# A minibinder against a Eubacteriales four-helix bundle

The starting design is a 65-residue minibinder, modelled with its third helix lying along the helices of a four-helix bundle protein from Eubacteriales. All structures here are computed, and every statement about binding comes from a prediction, not an experiment.

Target sequence: MAVYKSRRKDAAAQFVADARELRKATVRIARKFPASYKYVTTGPLLQLASEVYMNALKGNSIYVHKDMSERDYELRHRYLAAATASADALLGEITFCYELVDDGNNFFRNKEEYERTFQTWTTLANNALSRLRGVMDSDKRRWNGYMRDRKAKTP

Starting binder: VRRYLTLAENRAQARRLAPLVRRAVERGITMSAFTRRHGFTRSERHTYLSLRIQYRMAYRAAQRR

The predicted pose of the binder on its target:
């Protein structure tokens, strides 16, 4: 009864959407890179963006609820932590790409085009990273509450 | 120990970094040259990048006028 079980549409849906938008932007922007950058920047960028999205999806498949097992909580946390690590690394890689362009290796058509591109890209990366961290914090607070409630019910 | 800053801490960091960003952009100092000098934390580097992009766009627009 997937429809009967209430779906969390707030932070959970949003963190997957943010990861998806980050991956879409990374694919679009990395295609603009010269072929000579393929192994240095394009490959790493695409891999990291895929990891963010795929691990966000995996974490989201594990439902947070009052009766969840510790094993399921830990598994969800591992996926979200992996997504977070990849998002953080992706932001670092985006920063590296900016430095290359800023140091005079600008392959964009004009300076304003590349700056707007990096503004959008870093915003999406920061949104995804912040959202993932927030979900993990919320999960921990919920889990701690469930553990306290279970202890109170076991006199 | 927290791995990331609160909203208030991020705002305070941005206020501290803003004049440095402004000066670097106006002097034409690259991001790599500037961050080499200042020993930024990861958080500071990301904030600097965000502010630098915003300021460079505004600065270039003003120069064209």
């Amino acid at each position: 009864m997937a429809v009967y079980k209430s779906r969390r549409k707030d932070a959970a849906a949003q963190f997957v959407a943010d990861a998806r938008e980050l991956r879409k932007a990374t694919v679009r922007i990395a295609r603009k890179f010269p072929a000579s950058y393929k192994y240095v920047t394009t490959g790493p960028l695409l891999q990291l963006a895929s990891e963010v999205y795929m691990n966000a999806l995996k974490g989201n498949s594990i439902y947070v609820h009052k009766d969840m097992s510790e094993r399921d909580y830990e598994l969800r946390h591992r996926y979200l932590a992996a997504a977070t690590a990849s998002a953080d690394a992706l932001l670092g890689e985006i920063t590296f790409c900016y430095e290359l362009v800023d140091d005079g290796n600008n392959f964009f058509r004009n300076k304003e085009e590349y700056e707007r591109t990096f503004q959008t890209w870093t915003t999406l990366a920061n949104n995804a990273l912040s959202r993932l961290r927030g979900v993990m914090d919320s999960d921990k607070r919920r889990w701690n509450g469930y553990m306290r409630d279970r202890k109170a019910k076991t006199p | 120990v927290r791995r990331y800053l609160t909203l208030a801490e991020n705002r305070a960091q941005a206020r501290r970094l803003a004049p440095l960003v402004r000066r670097a952009v106006e002097r034409g100092i690259t991001m790599s040259a500037f961050t080499r000098r200042h020993g930024f934390t990861r958080s500071e580097r990301h904030t600097y990048l965000s502010l630098r992009i915003q300021y460079r766009m505004a600065y270039r627009a003003a120069q064209r006028r």

In the middle of helix 3, binder L49 and I53 rest against target Y98. Arginines along the helix pair with the target's acidic D88, D102, E112 and E115. Binder M31 and S32, on helix 2, meet the target around E99 and D103, while the loop residue Y4 reaches target R133.

All replacements are in the binder. Each mutant is compared with the parent, the best design up to that point.

## R64A

R64A leaves predicted binding essentially unchanged. The arginine near the end of helix 3 forms a salt bridge with target E112, whereas alanine makes no lasting contact. This peripheral ion pair appears dispensable, but removing it gains nothing, so R64 stays.

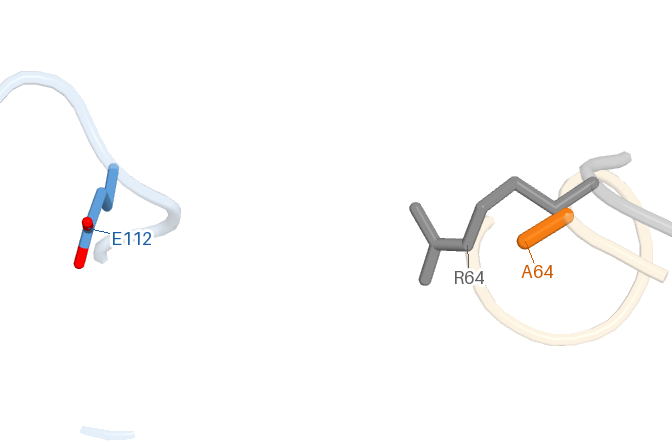
R64A beside target E112, with the old side chain gray, the new one orange and target residues blue. In every panel, a dashed line is a polar contact in that particular model; the text counts only contacts that most of the models share.

## R45I

The R45I mutant scores far below the parent. R45, on helix 3, lies against target T95; with isoleucine, the complex can no longer be modelled reliably. A short, branched hydrocarbon may be a poor substitute for a long, positive side chain facing this acidic surface.

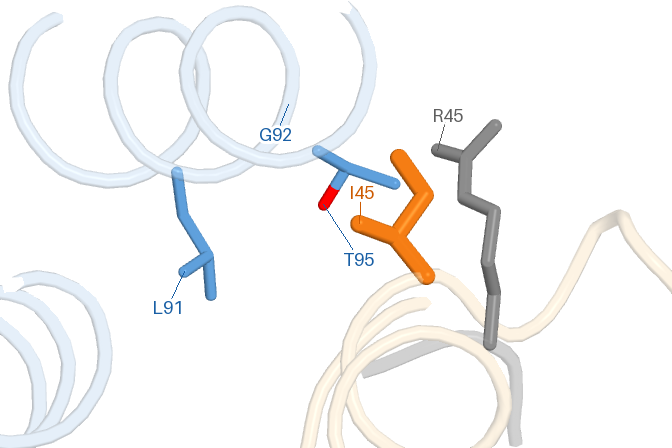
R45I with target L91, G92 and T95.

## Y4E/R60T

Y4E/R60T is predicted to be very damaging. In the parent, Y4 touches target R133 and hydrogen-bonds to D137, while R60 contacts K111 and pairs with E115. The mutant has no dependable placement. Glutamate could repel D137 and threonine may lack reach, but their effects cannot be separated.

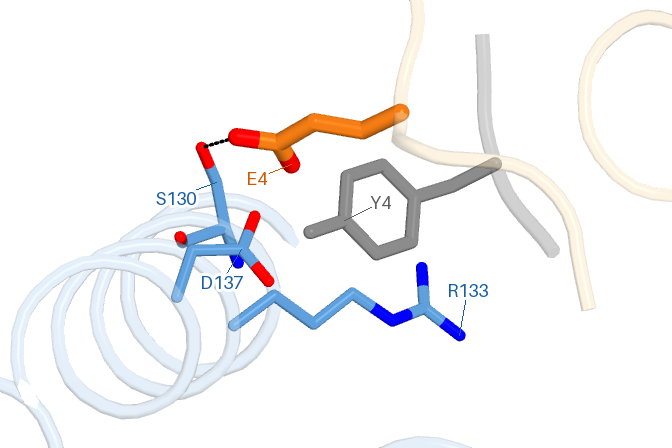
Y4E with target S130, R133 and D137.

## Y4W/R45V

With Y4W/R45V, predicted binding is sharply reduced, and the binder's position becomes uncertain. Tryptophan lacks the tyrosine hydroxyl available to target D137. Valine, facing T95, resembles the isoleucine already tried at 45 and could account for the loss alone.

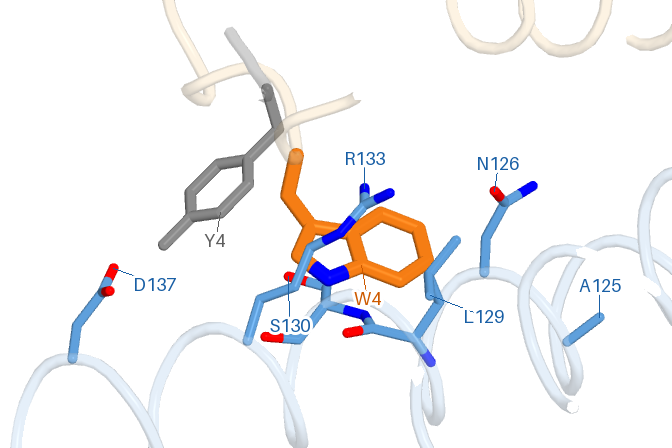
Y4W, laid onto the parent's pose, near target L129, R133 and D137.

## R45K/R60M

R45K/R60M is a better predicted binder and becomes the parent. K45 keeps the contact with target T95 and adds a salt bridge to E99. M60 gives up the salt bridge to E115 but lies against K111, E112 and E115. Charged side chains have hydrocarbon stems, which a flexible methionine can cover. Either replacement, or both, could supply the gain.

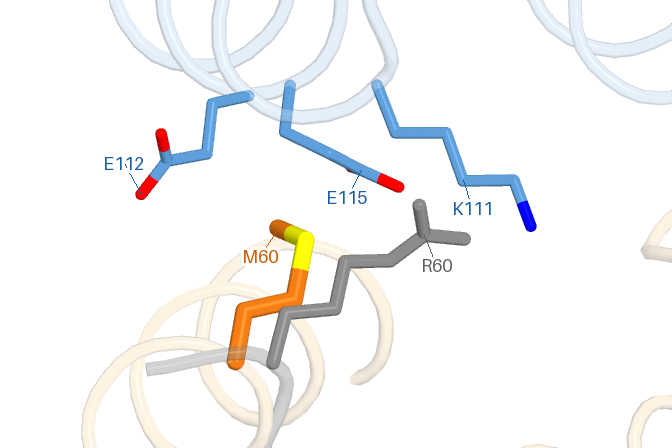
R60M with target K111, E112 and E115.

## R42H/M57Q

The modelled interaction gets much weaker with R42H/M57Q, and no reliable arrangement emerges. On helix 3, R42 binds both the side chain and backbone of target D88, and M57 rests against E115, R116 and Q119. Histidine is shorter than arginine and mostly neutral, while glutamine is more polar than methionine, so both contacts may suffer.

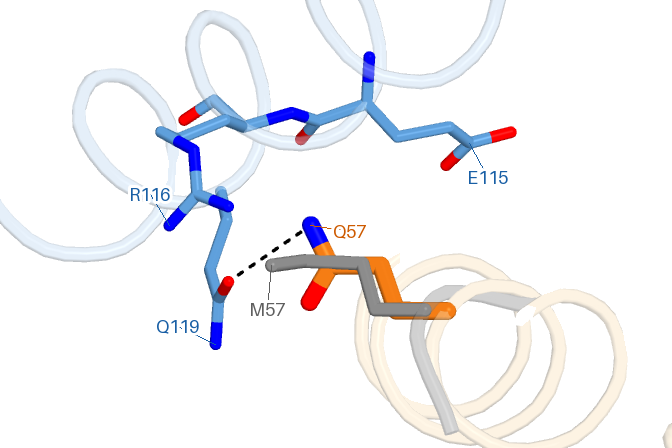
M57Q with target E115, R116 and Q119.

## R52F

R52F makes a much poorer predicted binder. The arginine, midway along helix 3, lies against target Y98, hydrogen-bonds to it and forms a salt bridge with D102. Phenylalanine can supply neither polar interaction, which probably explains why the mutant cannot be placed with confidence.

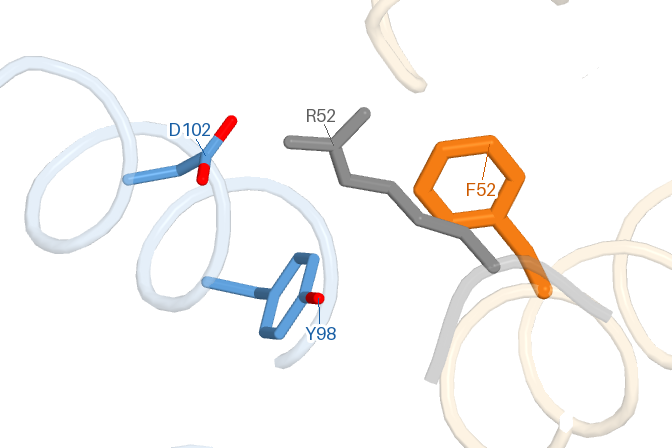
R52F with target Y98 and D102.

## Y4W/L49I

Y4W/L49I scores far below the parent and yields no trustworthy complex. L49 normally sits against target T95 and Y98, and isoleucine's branch near the backbone may spoil that fit. Y4W again changes the residue facing R133 and D137, but is never tested alone, so its share is unknown.

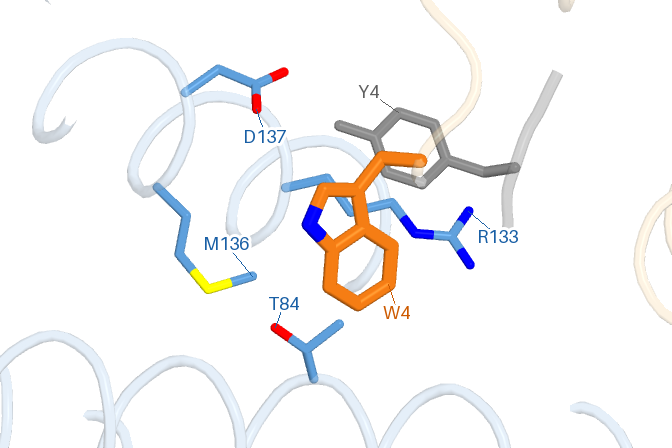
Y4W with target T84, R133, M136 and D137.

## R2V/M60H

Predicted binding falls steeply with R2V/M60H. Neither arginine nor valine at loop position 2 holds a steady contact here. H60 only grazes target K111, where methionine covers K111, E112 and E115. That lost coverage is the more visible explanation, though an effect of R2V is not excluded.

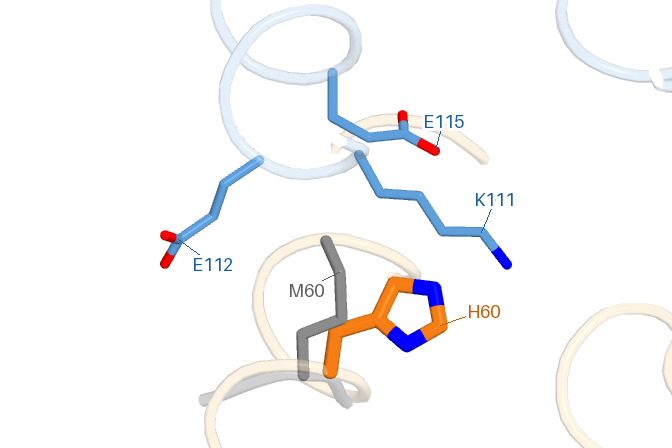
M60H with target K111, E112 and E115.

## H46L

H46L is predicted to be advantageous and is carried forward. Both side chains, on helix 3, contact target L91, so the improvement plausibly comes from matching a nonpolar residue with another. The gain holds even though binder Y4 loses its hydrogen bond to target D137.

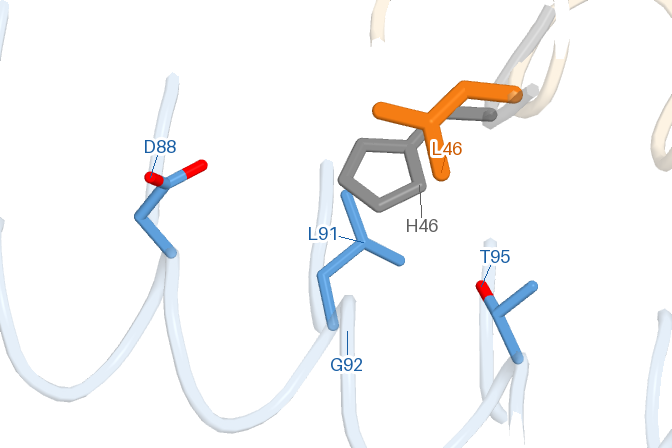
H46L with target D88, L91, G92 and T95.

## M31F/M57L

M31F/M57L scores far above the parent and takes its place. In the parent, M31 lies against target Y98; F31 spreads across T95, Y98, E99 and D102 and retains the backbone hydrogen bond to D102. L57 adds Q119 to the parent's contacts with E115 and R116. Elsewhere, binder R2 gains a salt bridge to D88, and T30 loses its hydrogen bond to D103. Broader packing is a likely cause, but neither replacement is isolated.

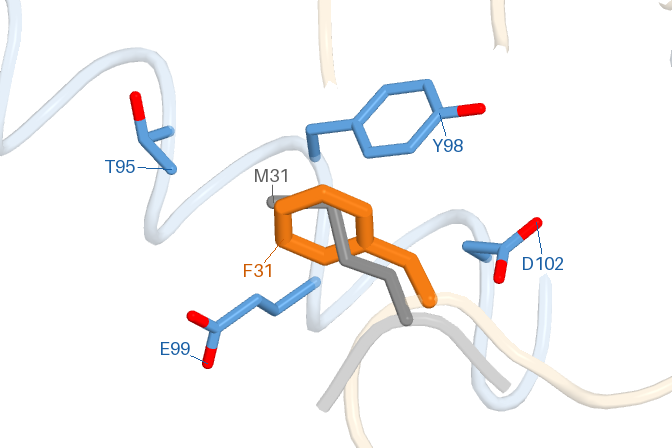
M31F with target T95, Y98, E99 and D102.

## F31Y/L49Y

With F31Y/L49Y, the modelled interaction gets weaker. Y31 keeps its backbone hydrogen bond to target D102 but no longer packs against that residue. Y49 reaches T122 and hydrogen-bonds to it, yet binder R52 stops lying against Y98. The larger side chains may disturb the central fit by more than the new bond repays.

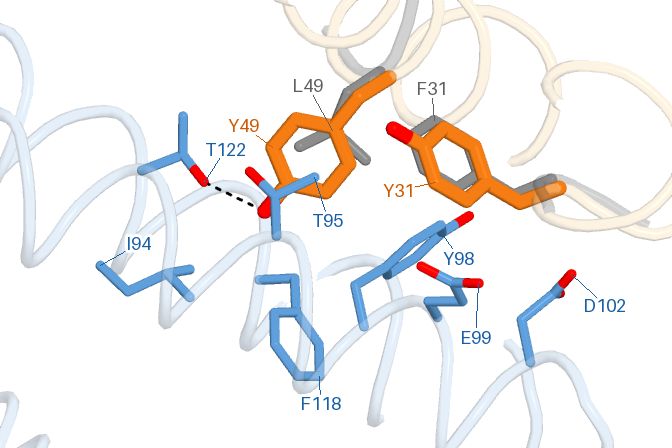
F31Y/L49Y with target T95, Y98, E99, D102 and T122.

## F31L/L49F

Predicted binding is greatly reduced by F31L/L49F. The smaller L31 loses packing against target T95 and D102, while F49 extends to T122. Binder R52 again loses its packing against Y98. As this happens with both aromatic residues at 49, a ring there may crowd the center, although position 31 changes in both mutants too.

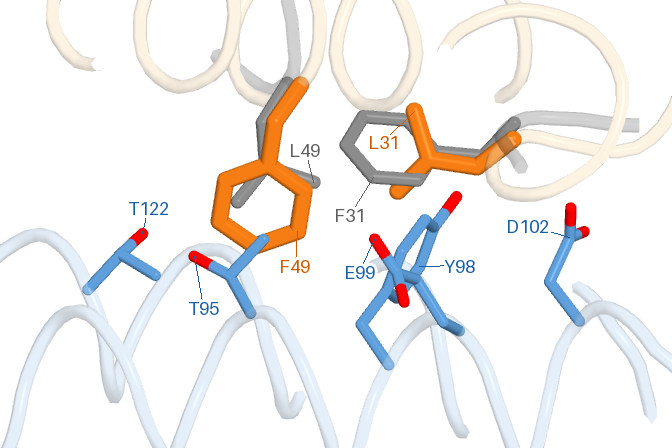
F31L/L49F with target T95, Y98, E99, D102 and T122.

## T30D/K45T

T30D/K45T is a far poorer predicted binder. Loop residue T30 only brushes target D102 and D103, and aspartate puts a like charge beside them. T45 loses the salt bridge to E99 and most of its contact with T95, and binder L57 slips off Q119. Repulsion and lost attraction probably both contribute.

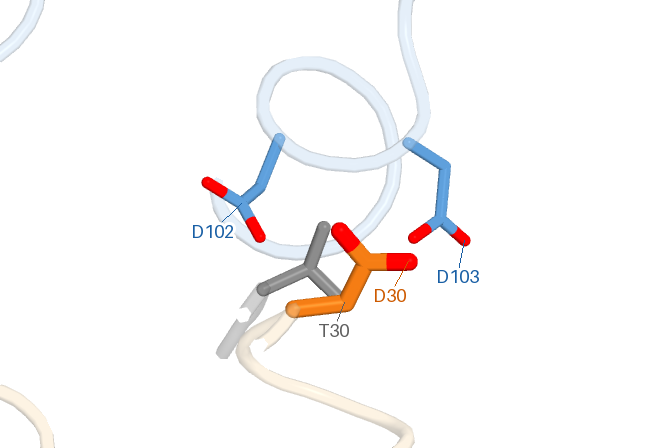
T30D with target D102 and D103.

## F31M/K45R

F31M/K45R, which restores two starting residues, scores below the parent. M31 retains target Y98 and E99 but loses packing against T95 and D102. R45 still pairs with E99, though it leaves T95, and binder R2 loses its salt bridge to D88. With the charge at 45 preserved, thinner packing around T95 is a plausible reason.

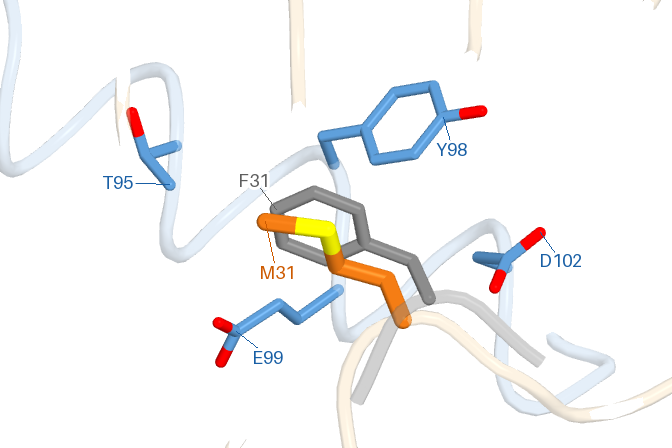
F31M with target T95, Y98, E99 and D102.

## K45H/M60Q

K45H/M60Q is predicted to be strongly damaging. H45 hardly reaches target T95 and does not pair with E99. Q60 keeps only E112 of methionine's partners, and binder R56 loses its salt bridge to D102. The result fits a need for length and charge at 45 and nonpolar coverage at 60, without showing which matters more.

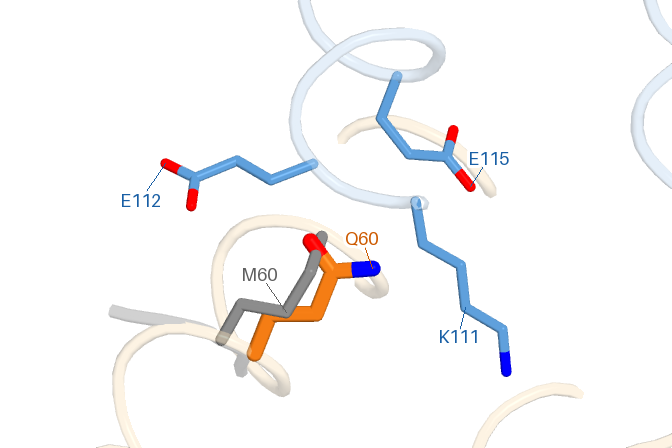
M60Q with target K111, E112 and E115.

## L49D

With L49D the modelled interaction gets far weaker, and the binder has no reliable position. Leucine covers target T95 and Y98 at the center of the interface. Aspartate would remove that nonpolar contact and bury a negative charge near an already acidic surface.

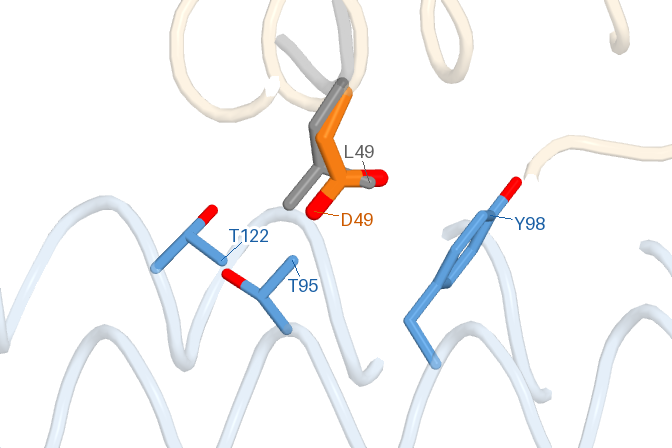
L49D, laid onto the parent's pose, with target T95, Y98 and T122.

## The resulting design

The best design carries M31F/R45K/H46L/M57L/R60M. It scores far above the starting binder, and its interface is predicted with confidence.

Final binder: VRRYLTLAENRAQARRLAPLVRRAVERGITFSAFTRRHGFTRSEKLTYLSLRIQYRLAYMAAQRR

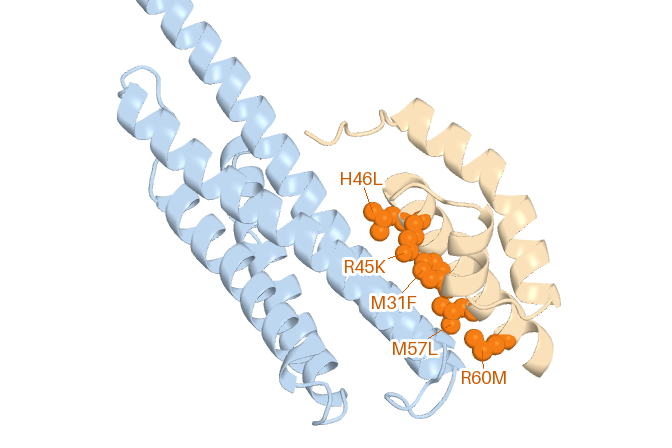
The final complex, with the target pale blue, the binder pale orange and the side chains that differ from the start as orange spheres.

## What this target wants

The predictions favor nonpolar packing flanked by positive charges. At the center, binder F31, L49 and I53 surround target Y98, with F31 and L49 also covering T95. Leucine at 46 suits target L91, while L57 and M60 cover the stretch from K111 to Q119. The evidence for F31, L57 and M60 comes from paired replacements, and I53 is untested.

Long, basic side chains suit the target's acids: R52 at D102, K45 at E99, R42 at D88 and the untested R56 at D102 and E115. The outlying salt bridge from R64 appears optional.

The clearest things to avoid are isoleucine at 45, phenylalanine at 52 and aspartate at 49. Paired mutants also argue against other short side chains at 45, aromatic rings at 49, threonine, histidine or glutamine at 60, and a negative charge at 30 beside target D102 and D103.